The target was the transcription/translation regulatory transformer protein RfaH from Zooshikellaceae.

Target sequence: MWYLLKTKPREEGRAVTHLENQNFTVYCPWIDKLDKTGKIKKEPLFPGYVFLNNERVEGINYTKVRSTRGVANFVRFGINHAQASDDLIERIKRQEALLCAEPKAKFKINQLVEFKEGPFKYLQGIYLNKSGDERCIILLNFLSRSQKVLVPEEEIQAV

Starting minibinder sequence: SDEDLESMSLNDLRVLYEKYVARLADKFGISPDTIRAMGADVNDKENVIGHIRFLMDFYEALN

Predicted complex (target, then binder):
């Protein structure tokens, strides 16, 4: 079983390093992304989250974990610590391996998407391509006409 | 948002929770019970909301 830790923003690597220096077993899944120059950049698969094996986390070690550089706190669901099974961790590792072999595009060409924000909220359209770092081109069928719109990717979601 | 989840009824929260449990279980190729075992108590509104936030973050990261 694994505890889930919340880290400080963009301090996942710092948290892992300092936890490992205290001989804790930690796992932070990473993915490869292409930056604007075409170079591979590593980013956390789950920003702000790190997994901590619970085998050595007893008594005073809870305080040591919480006080570690880069660690914000344990994740809780209500009063309970969130825990992941070893099977879930192995499945996450499988996803990490797949994503590192093929750097992830957020959406696929021809994927059906829905607007969750913005002037087209609740409409559905077809993802055509990415346009820059944070925008995309969506094909909408509106008023019996198809048109391409340039929108922030944050305004859409998978259906 | 956190405010939207806190305004929902427990029944609506349970429906949303099961939606994300199913989505993540399908994505990882595992039983939905493996996801539920992370500590969900569907009779505790605060527990369900916390679990939904976590599942939403994970699902969005994978899509």
């Amino acid at each position: 079983m694994w505890y889930l830790l919340k880290t400080k923003p963009r301090e996942e690597g710092r948290a892992v390093t300092h936890l490992e220096n205290q001989n804790f077993t930690v796992y932070c899944p990473w993915i490869d992304k292409l930056d604007k120059t075409g170079k591979i950049k590593k980013e956390p698969l789950f920003p702000g989250y790190v997994f901590l094996n619970n085998e050595r986390v007893e008594g005073i070690n809870y305080t040591k974990v919480r006080s570690t550089r880069g660690v914000a706190n344990f994740v809780r669901f209500g009063i309970n610590h969130a825990q992941a099974s070893d099977d879930l961790i192995e499945r996450i590792k499988r996803q990490e391996a797949l994503l590192c072999a093929e750097p992830k595009a957020k959406f696929k060409i021809n994927q059906l998407v829905e607007f969750k924000e913005g002037p087209f909220k609740y409409l559905q359209g077809i993802y055509l391509n990415k346009s820059g770092d944070e925008r995309c081109i969506i094909l909408l069928n509106f008023l019996s006409r198809s048109q391409k719109v340039l929108v922030p990717e944050e305004e859409i979601q998978a259906v | 948002s956190d405010e939207d989840l806190e305004s929902m009824s427990l029944n609506d929260l349970r429906v949303l929770y099961e939606k994300y449990v199913a989505r993540l279980a399908d994505k990882f190729g595992i039983s939905p019970d493996t996801i539920r075992a992370m500590g969900a108590d569907v009779n505790d509104k605060e527990n369900v909301i916390g679990h939904i936030r976590f599942l939403m973050d994970f699902y969005e990261a994978l899509n």

All structures and effects described here were computed by a predictive model, not measured, and real binding may differ.

## Step 1: E60R

The edit E60R reversed a charge on binder helix 4, where the glutamate had only grazed target K116. Predicted affinity decreased, and the starting design was kept. The arginine found no stable partner, and binder M38 lost its contact with target L88. A positive charge near a lysine may have replaced a weak attraction with repulsion.

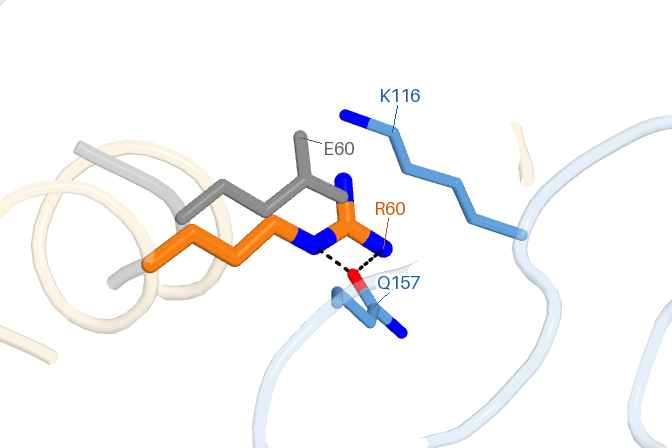
E60R near target K116 and Q157, with the old side chain in gray, the new one in orange and target residues in blue. Here and below, any dashes link polar atoms that lie close in one sampled model; a bond that most other predictions lack is treated as absent in the text.

## Step 2: M38H

M38, on binder helix 3, lay against target Q83 and L88 and shared a backbone-to-backbone hydrogen bond with Q83. M38H was expected to reduce affinity sharply and was discarded. The binder could no longer be placed reliably on the target. A rigid, polar ring was probably a poor substitute for a flexible, nonpolar chain beside a leucine.

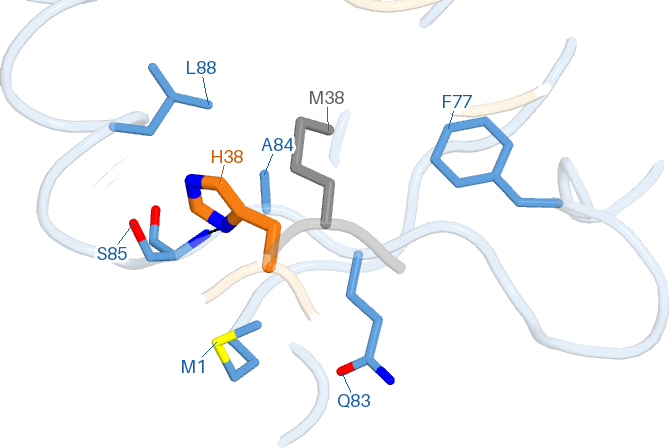
M38H with target F77, Q83, S85 and L88.

## Step 3: L62I

L62I exchanged a leucine near the end of binder helix 4, in contact with target L45 and F46, for its isomer. Predicted affinity fell, so leucine stayed. The modelled complex was too uncertain to show new contacts. Isoleucine is just as hydrophobic but branches next to the backbone, which may have suited both the helix and this patch less well.

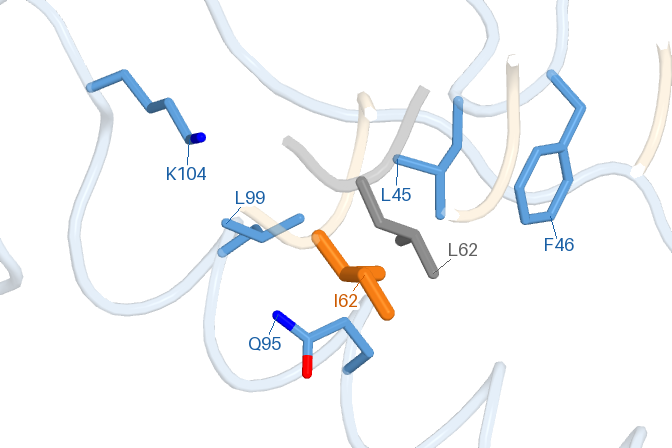
L62I with target L45, F46, Q95 and L99.

## Step 4: G39L

G39L added a side chain to a binder loop, at a glycine that had made only glancing contact with target F77 and N80. The result was a large decrease in predicted affinity, and the edit was dropped. No dependable binding arrangement emerged. Glycine allows backbone angles that other residues resist, so leucine may have distorted the loop or simply lacked room.

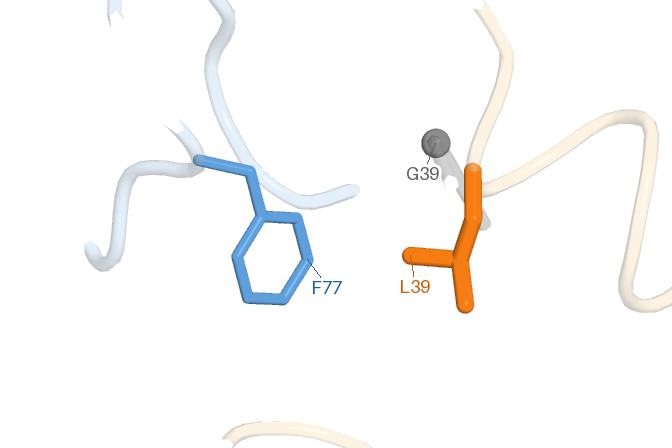
G39L beside target F77.

## Step 5: I30W

Binder loop residue I30 rested against target R91, and I30W put a much larger side chain there. This was expected to reduce affinity and was not kept. The tryptophan reached target L88 and I92 as well as R91, but the binder shifted. Its T34 now touched and hydrogen-bonded to target R91 and its A61 met target P47, while its F28 lost target L88, R91 and I92. The new ring apparently displaced a useful neighbour, a cost the added contacts did not repay.

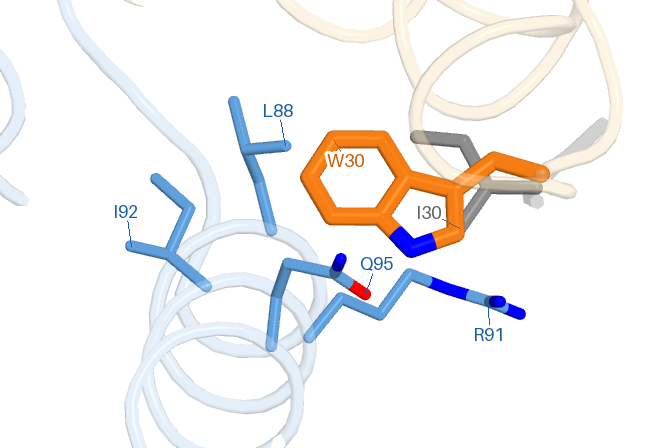
I30W with target L88, R91, I92 and Q95, the earlier binder superimposed on the variant's position.

## Step 6: N63D

N63D placed an acidic side chain at the binder's C-terminus, where asparagine had brushed target K104 and K106. Predicted affinity went down, and the starting design remained the best design so far. The variant's position on the target was uncertain. Nearby lysines might have been expected to welcome a negative charge, and the contacts did not explain the loss.

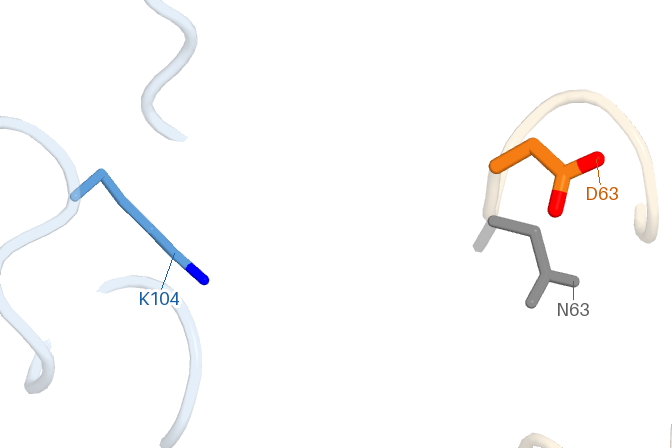
N63D beside target K104.

## Step 7: F58Y

F58, on binder helix 4, sat among the target's aromatic residues F46, Y49 and F51. F58Y added a hydroxyl to its ring. The edit was expected to reduce affinity greatly and was rejected. No trustworthy complex was predicted. The hydroxyl may have been forced into a nonpolar pocket, giving up water without gaining a hydrogen bond.

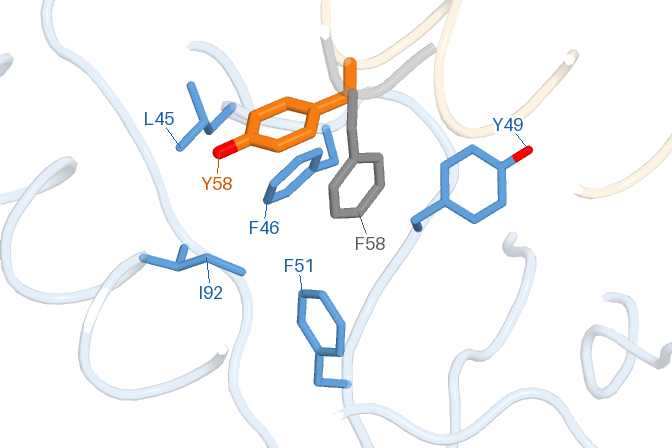
F58Y among target F46, Y49, F51 and I92.

## Step 8: D57R

D57R replaced a short acidic residue on binder helix 4, hydrogen-bonded to target Y49, with a long basic one. Predicted affinity dropped steeply, and aspartate was retained. The variant had no well-defined placement. A carboxylate readily accepts a hydrogen bond from tyrosine, and arginine, a bulky donor, probably could not take over that role.

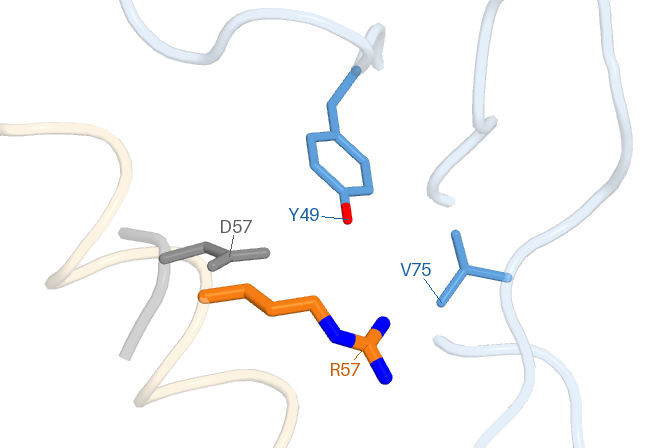
D57R with target Y49 and V75.

## Step 9: D57P

D57P put proline in place of the same partner of target Y49. It was expected to reduce affinity, though less than arginine, and was set aside. The new contacts could not be read with confidence. Proline's side chain cannot accept a hydrogen bond, so both edits at this position may have suffered from the same loss, with helix strain a possible further cost here.

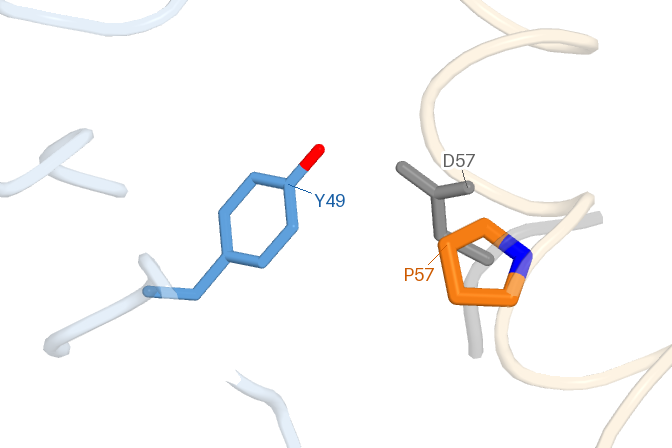
D57P beside target Y49, the variant superimposed on the earlier design's position.

## Step 10: I30V

I30V shortened by one carbon the binder loop residue that leaned on target R91. Predicted affinity increased, and this variant became the best design so far. Valine kept the contact with R91, while binder K27 came close to the like-charged target K104. Neither observation explained the gain, although a compact nonpolar residue may have fitted more easily beside binder F28, which tryptophan had seemed to crowd.

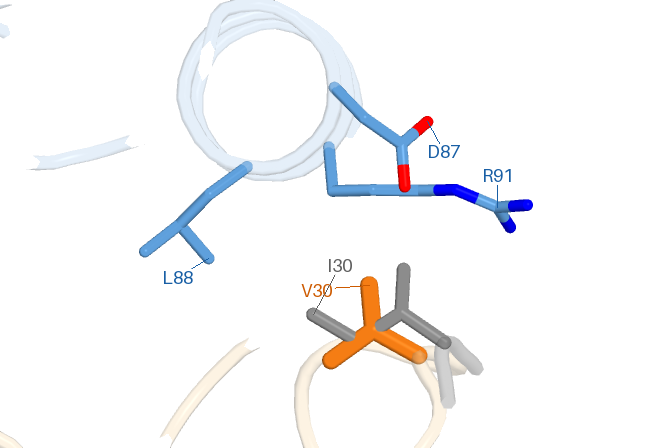
I30V with target D87, L88 and R91.

## Step 11: L62V

In the design now carrying V30, L62V shortened the binder leucine that touched target L45 and F46. A large reduction in affinity was predicted, so the edit was not carried forward. Valine reached only F46. Binder A61 picked up target L45, and binder F58 traded target Y49 for I92. Valine was probably too short to span the patch, and it shared isoleucine's branching near the backbone.

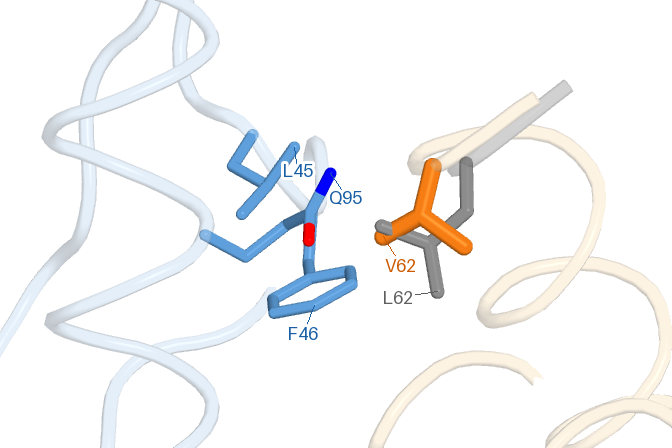
L62V with target L45, F46 and Q95.

## Step 12: K27R

K27, on binder helix 2, hydrogen-bonded through its backbone to target Q95 and lay near target K104. K27R kept the positive charge in a larger group. Predicted affinity decreased, and lysine stayed. The arginine also made a hydrogen bond to Q95, and the close approach to K104 disappeared, so the contacts offered no clear reason for the decline.

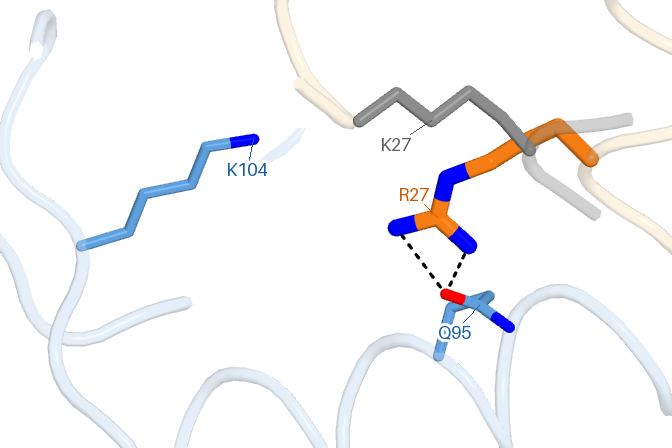
K27R with target Q95 and K104.

## Step 13: F58M

F58M substituted a flexible nonpolar chain for the binder ring nestled against target F46, Y49 and F51. Predicted affinity was essentially unchanged, and the best design so far kept phenylalanine. Methionine retained only the contact with F46. Taken with the tyrosine result, this suggested that nonpolar character mattered more here than an aromatic ring.

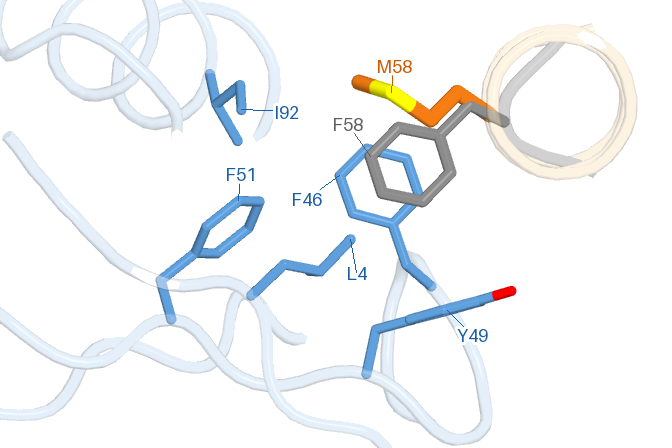
F58M among target L4, F46, Y49 and F51.

## Step 14: D4E

D4E lengthened an acidic residue on binder helix 1 that formed a salt bridge with target K121. The edit was expected to reduce affinity and was dropped. Glutamate made no lasting contact with the target. Its extra methylene probably moved the charge out of position or left it too mobile to hold the bridge.

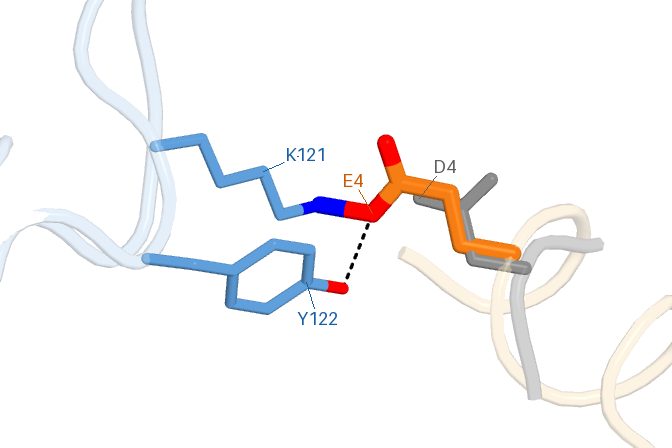
D4E with target K121 and Y122.

## Step 15: L62M

L62M put an unbranched side chain where the binder's leucine met target L45 and F46. Predicted affinity fell sharply, and leucine was again retained. Methionine touched target F46 and Q95 but missed L45, and binder K27 was no longer close to target K104. With isoleucine, valine and methionine all falling short, the site appeared to need leucine's particular shape as well as its hydrophobicity.

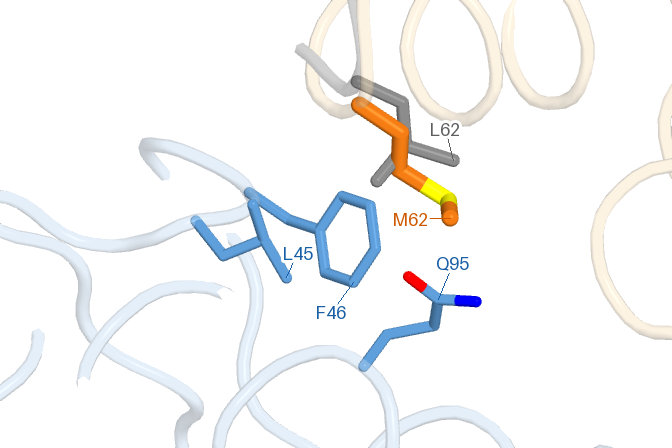
L62M with target L45, F46 and Q95.

## Step 16: F58D

F58D introduced a small, charged residue at the binder position facing target F46, Y49 and F51. It was expected to reduce affinity severely and was discarded. The prediction gave no credible arrangement of the two proteins. Burying a carboxylate without a countercharge is costly, which fitted the view that this pocket tolerated methionine but disfavored polar groups.

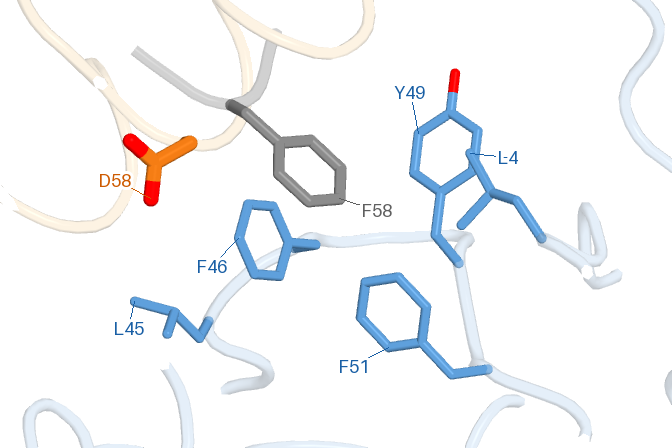
F58D among target L4, F46, Y49 and F51.

## Step 17: V30K

V30K placed a long, positive side chain at the binder loop position that touched target R91. Predicted affinity decreased greatly, so valine remained. Where the variant would sit was unclear. Repulsion from R91 was a plausible cause, and lysine, like tryptophan, may also have been too large for the site.

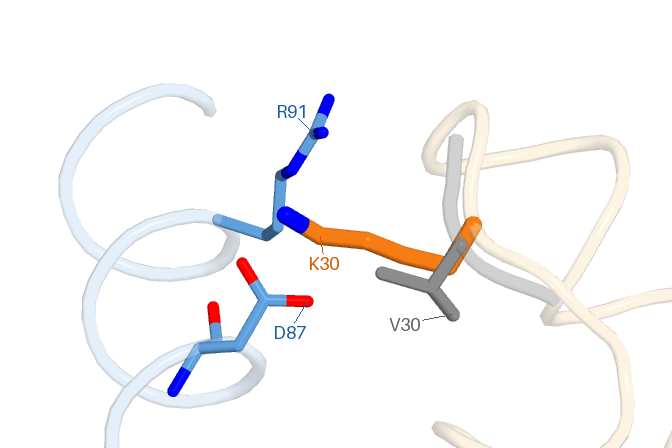
V30K with target D87 and R91, the variant superimposed on the earlier design's position.

## Step 18: F54V

F54, on binder helix 4, pressed against target L4, Y49 and F77. F54V replaced its ring with a small branched group. The edit was expected to enhance affinity greatly, and it joined V30 in the best design so far. Valine kept L4 and F77 but not Y49, and binder K27 was no longer near target K104. Phenylalanine may have been too bulky to let the helix settle closely. Eased charge repulsion could have helped, though that had also accompanied K27R and L62M without a net benefit.

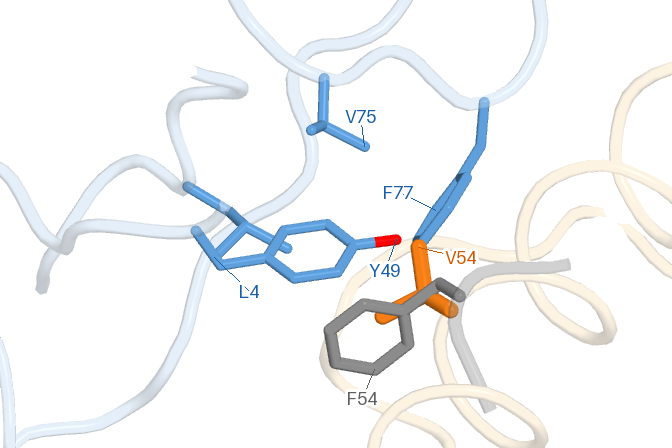
F54V with target L4, Y49, V75 and F77.

## Step 19: N47S

N47S shortened a polar residue on binder helix 4 that touched target F77 and hydrogen-bonded to its backbone. Predicted affinity rose, and the edit was kept. Serine preserved both interactions. Binder G39 also gained a backbone hydrogen bond to target N80, and binder V54 now reached target Y49. The shorter side chain probably let the surfaces draw closer while supplying the same hydrogen bond.

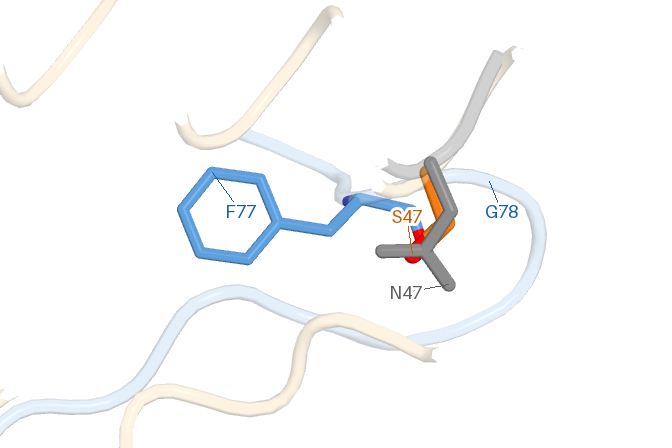
N47S beside target F77 and G78.

## The resulting design

The best design overall carried I30V, F54V and N47S, and its predicted affinity was far higher than that of the starting design.

Final sequence: SDEDLESMSLNDLRVLYEKYVARLADKFGVSPDTIRAMGADVNDKESVIGHIRVLMDFYEALN

Its interface was modelled with confidence. Binder helix 4 ran across the target's hydrophobic surface from F77 to L45, while binder residues 27 to 40 mainly engaged the target stretch from F77 to Q95.

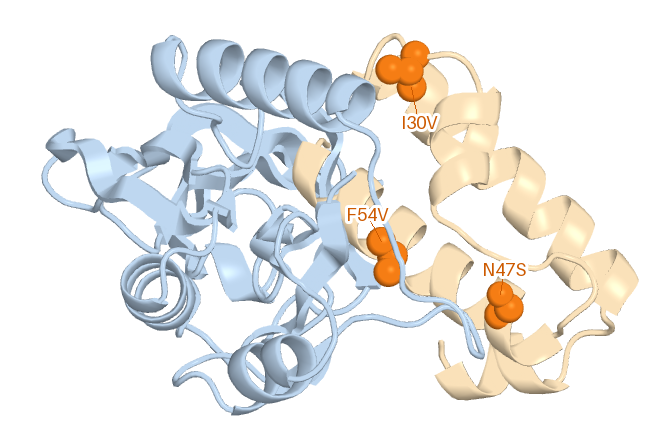
The whole final complex, with the target in pale blue, the binder in pale orange and the side chains from I30V, F54V and N47S as orange spheres.

## What the target wants from a binder

The predictions favored a helix presenting well-fitted nonpolar side chains to target L4, L45, F46, Y49, F51 and F77. On the binder, that meant a small valine at 54, phenylalanine or methionine at 58, and leucine in particular at 62. A second nonpolar group, binder F28, I35 and M38, gathered around target L88, with a compact valine at binder position 30 against target R91.

Short polar side chains were favored around these patches: binder S47 for the backbone of target F77, binder D57 for target Y49, and aspartate over glutamate at binder position 4. Backbone groups of binder K27, G29, M38 and G39 added hydrogen bonds to target Q95, R91, Q83 and N80, respectively.

In the binder, the predictions argued against polar groups at 38 or 58, bulk at 30, 39 or 54, positive charge at 30, 57 or 60, and proline at 57. Even the mild-looking K27R and N63D lowered predicted affinity. Every predicted gain came from a smaller side chain that kept its nonpolar or polar character and its main partners, but shrinking was disfavored at binder position 62, where valine no longer reached target L45.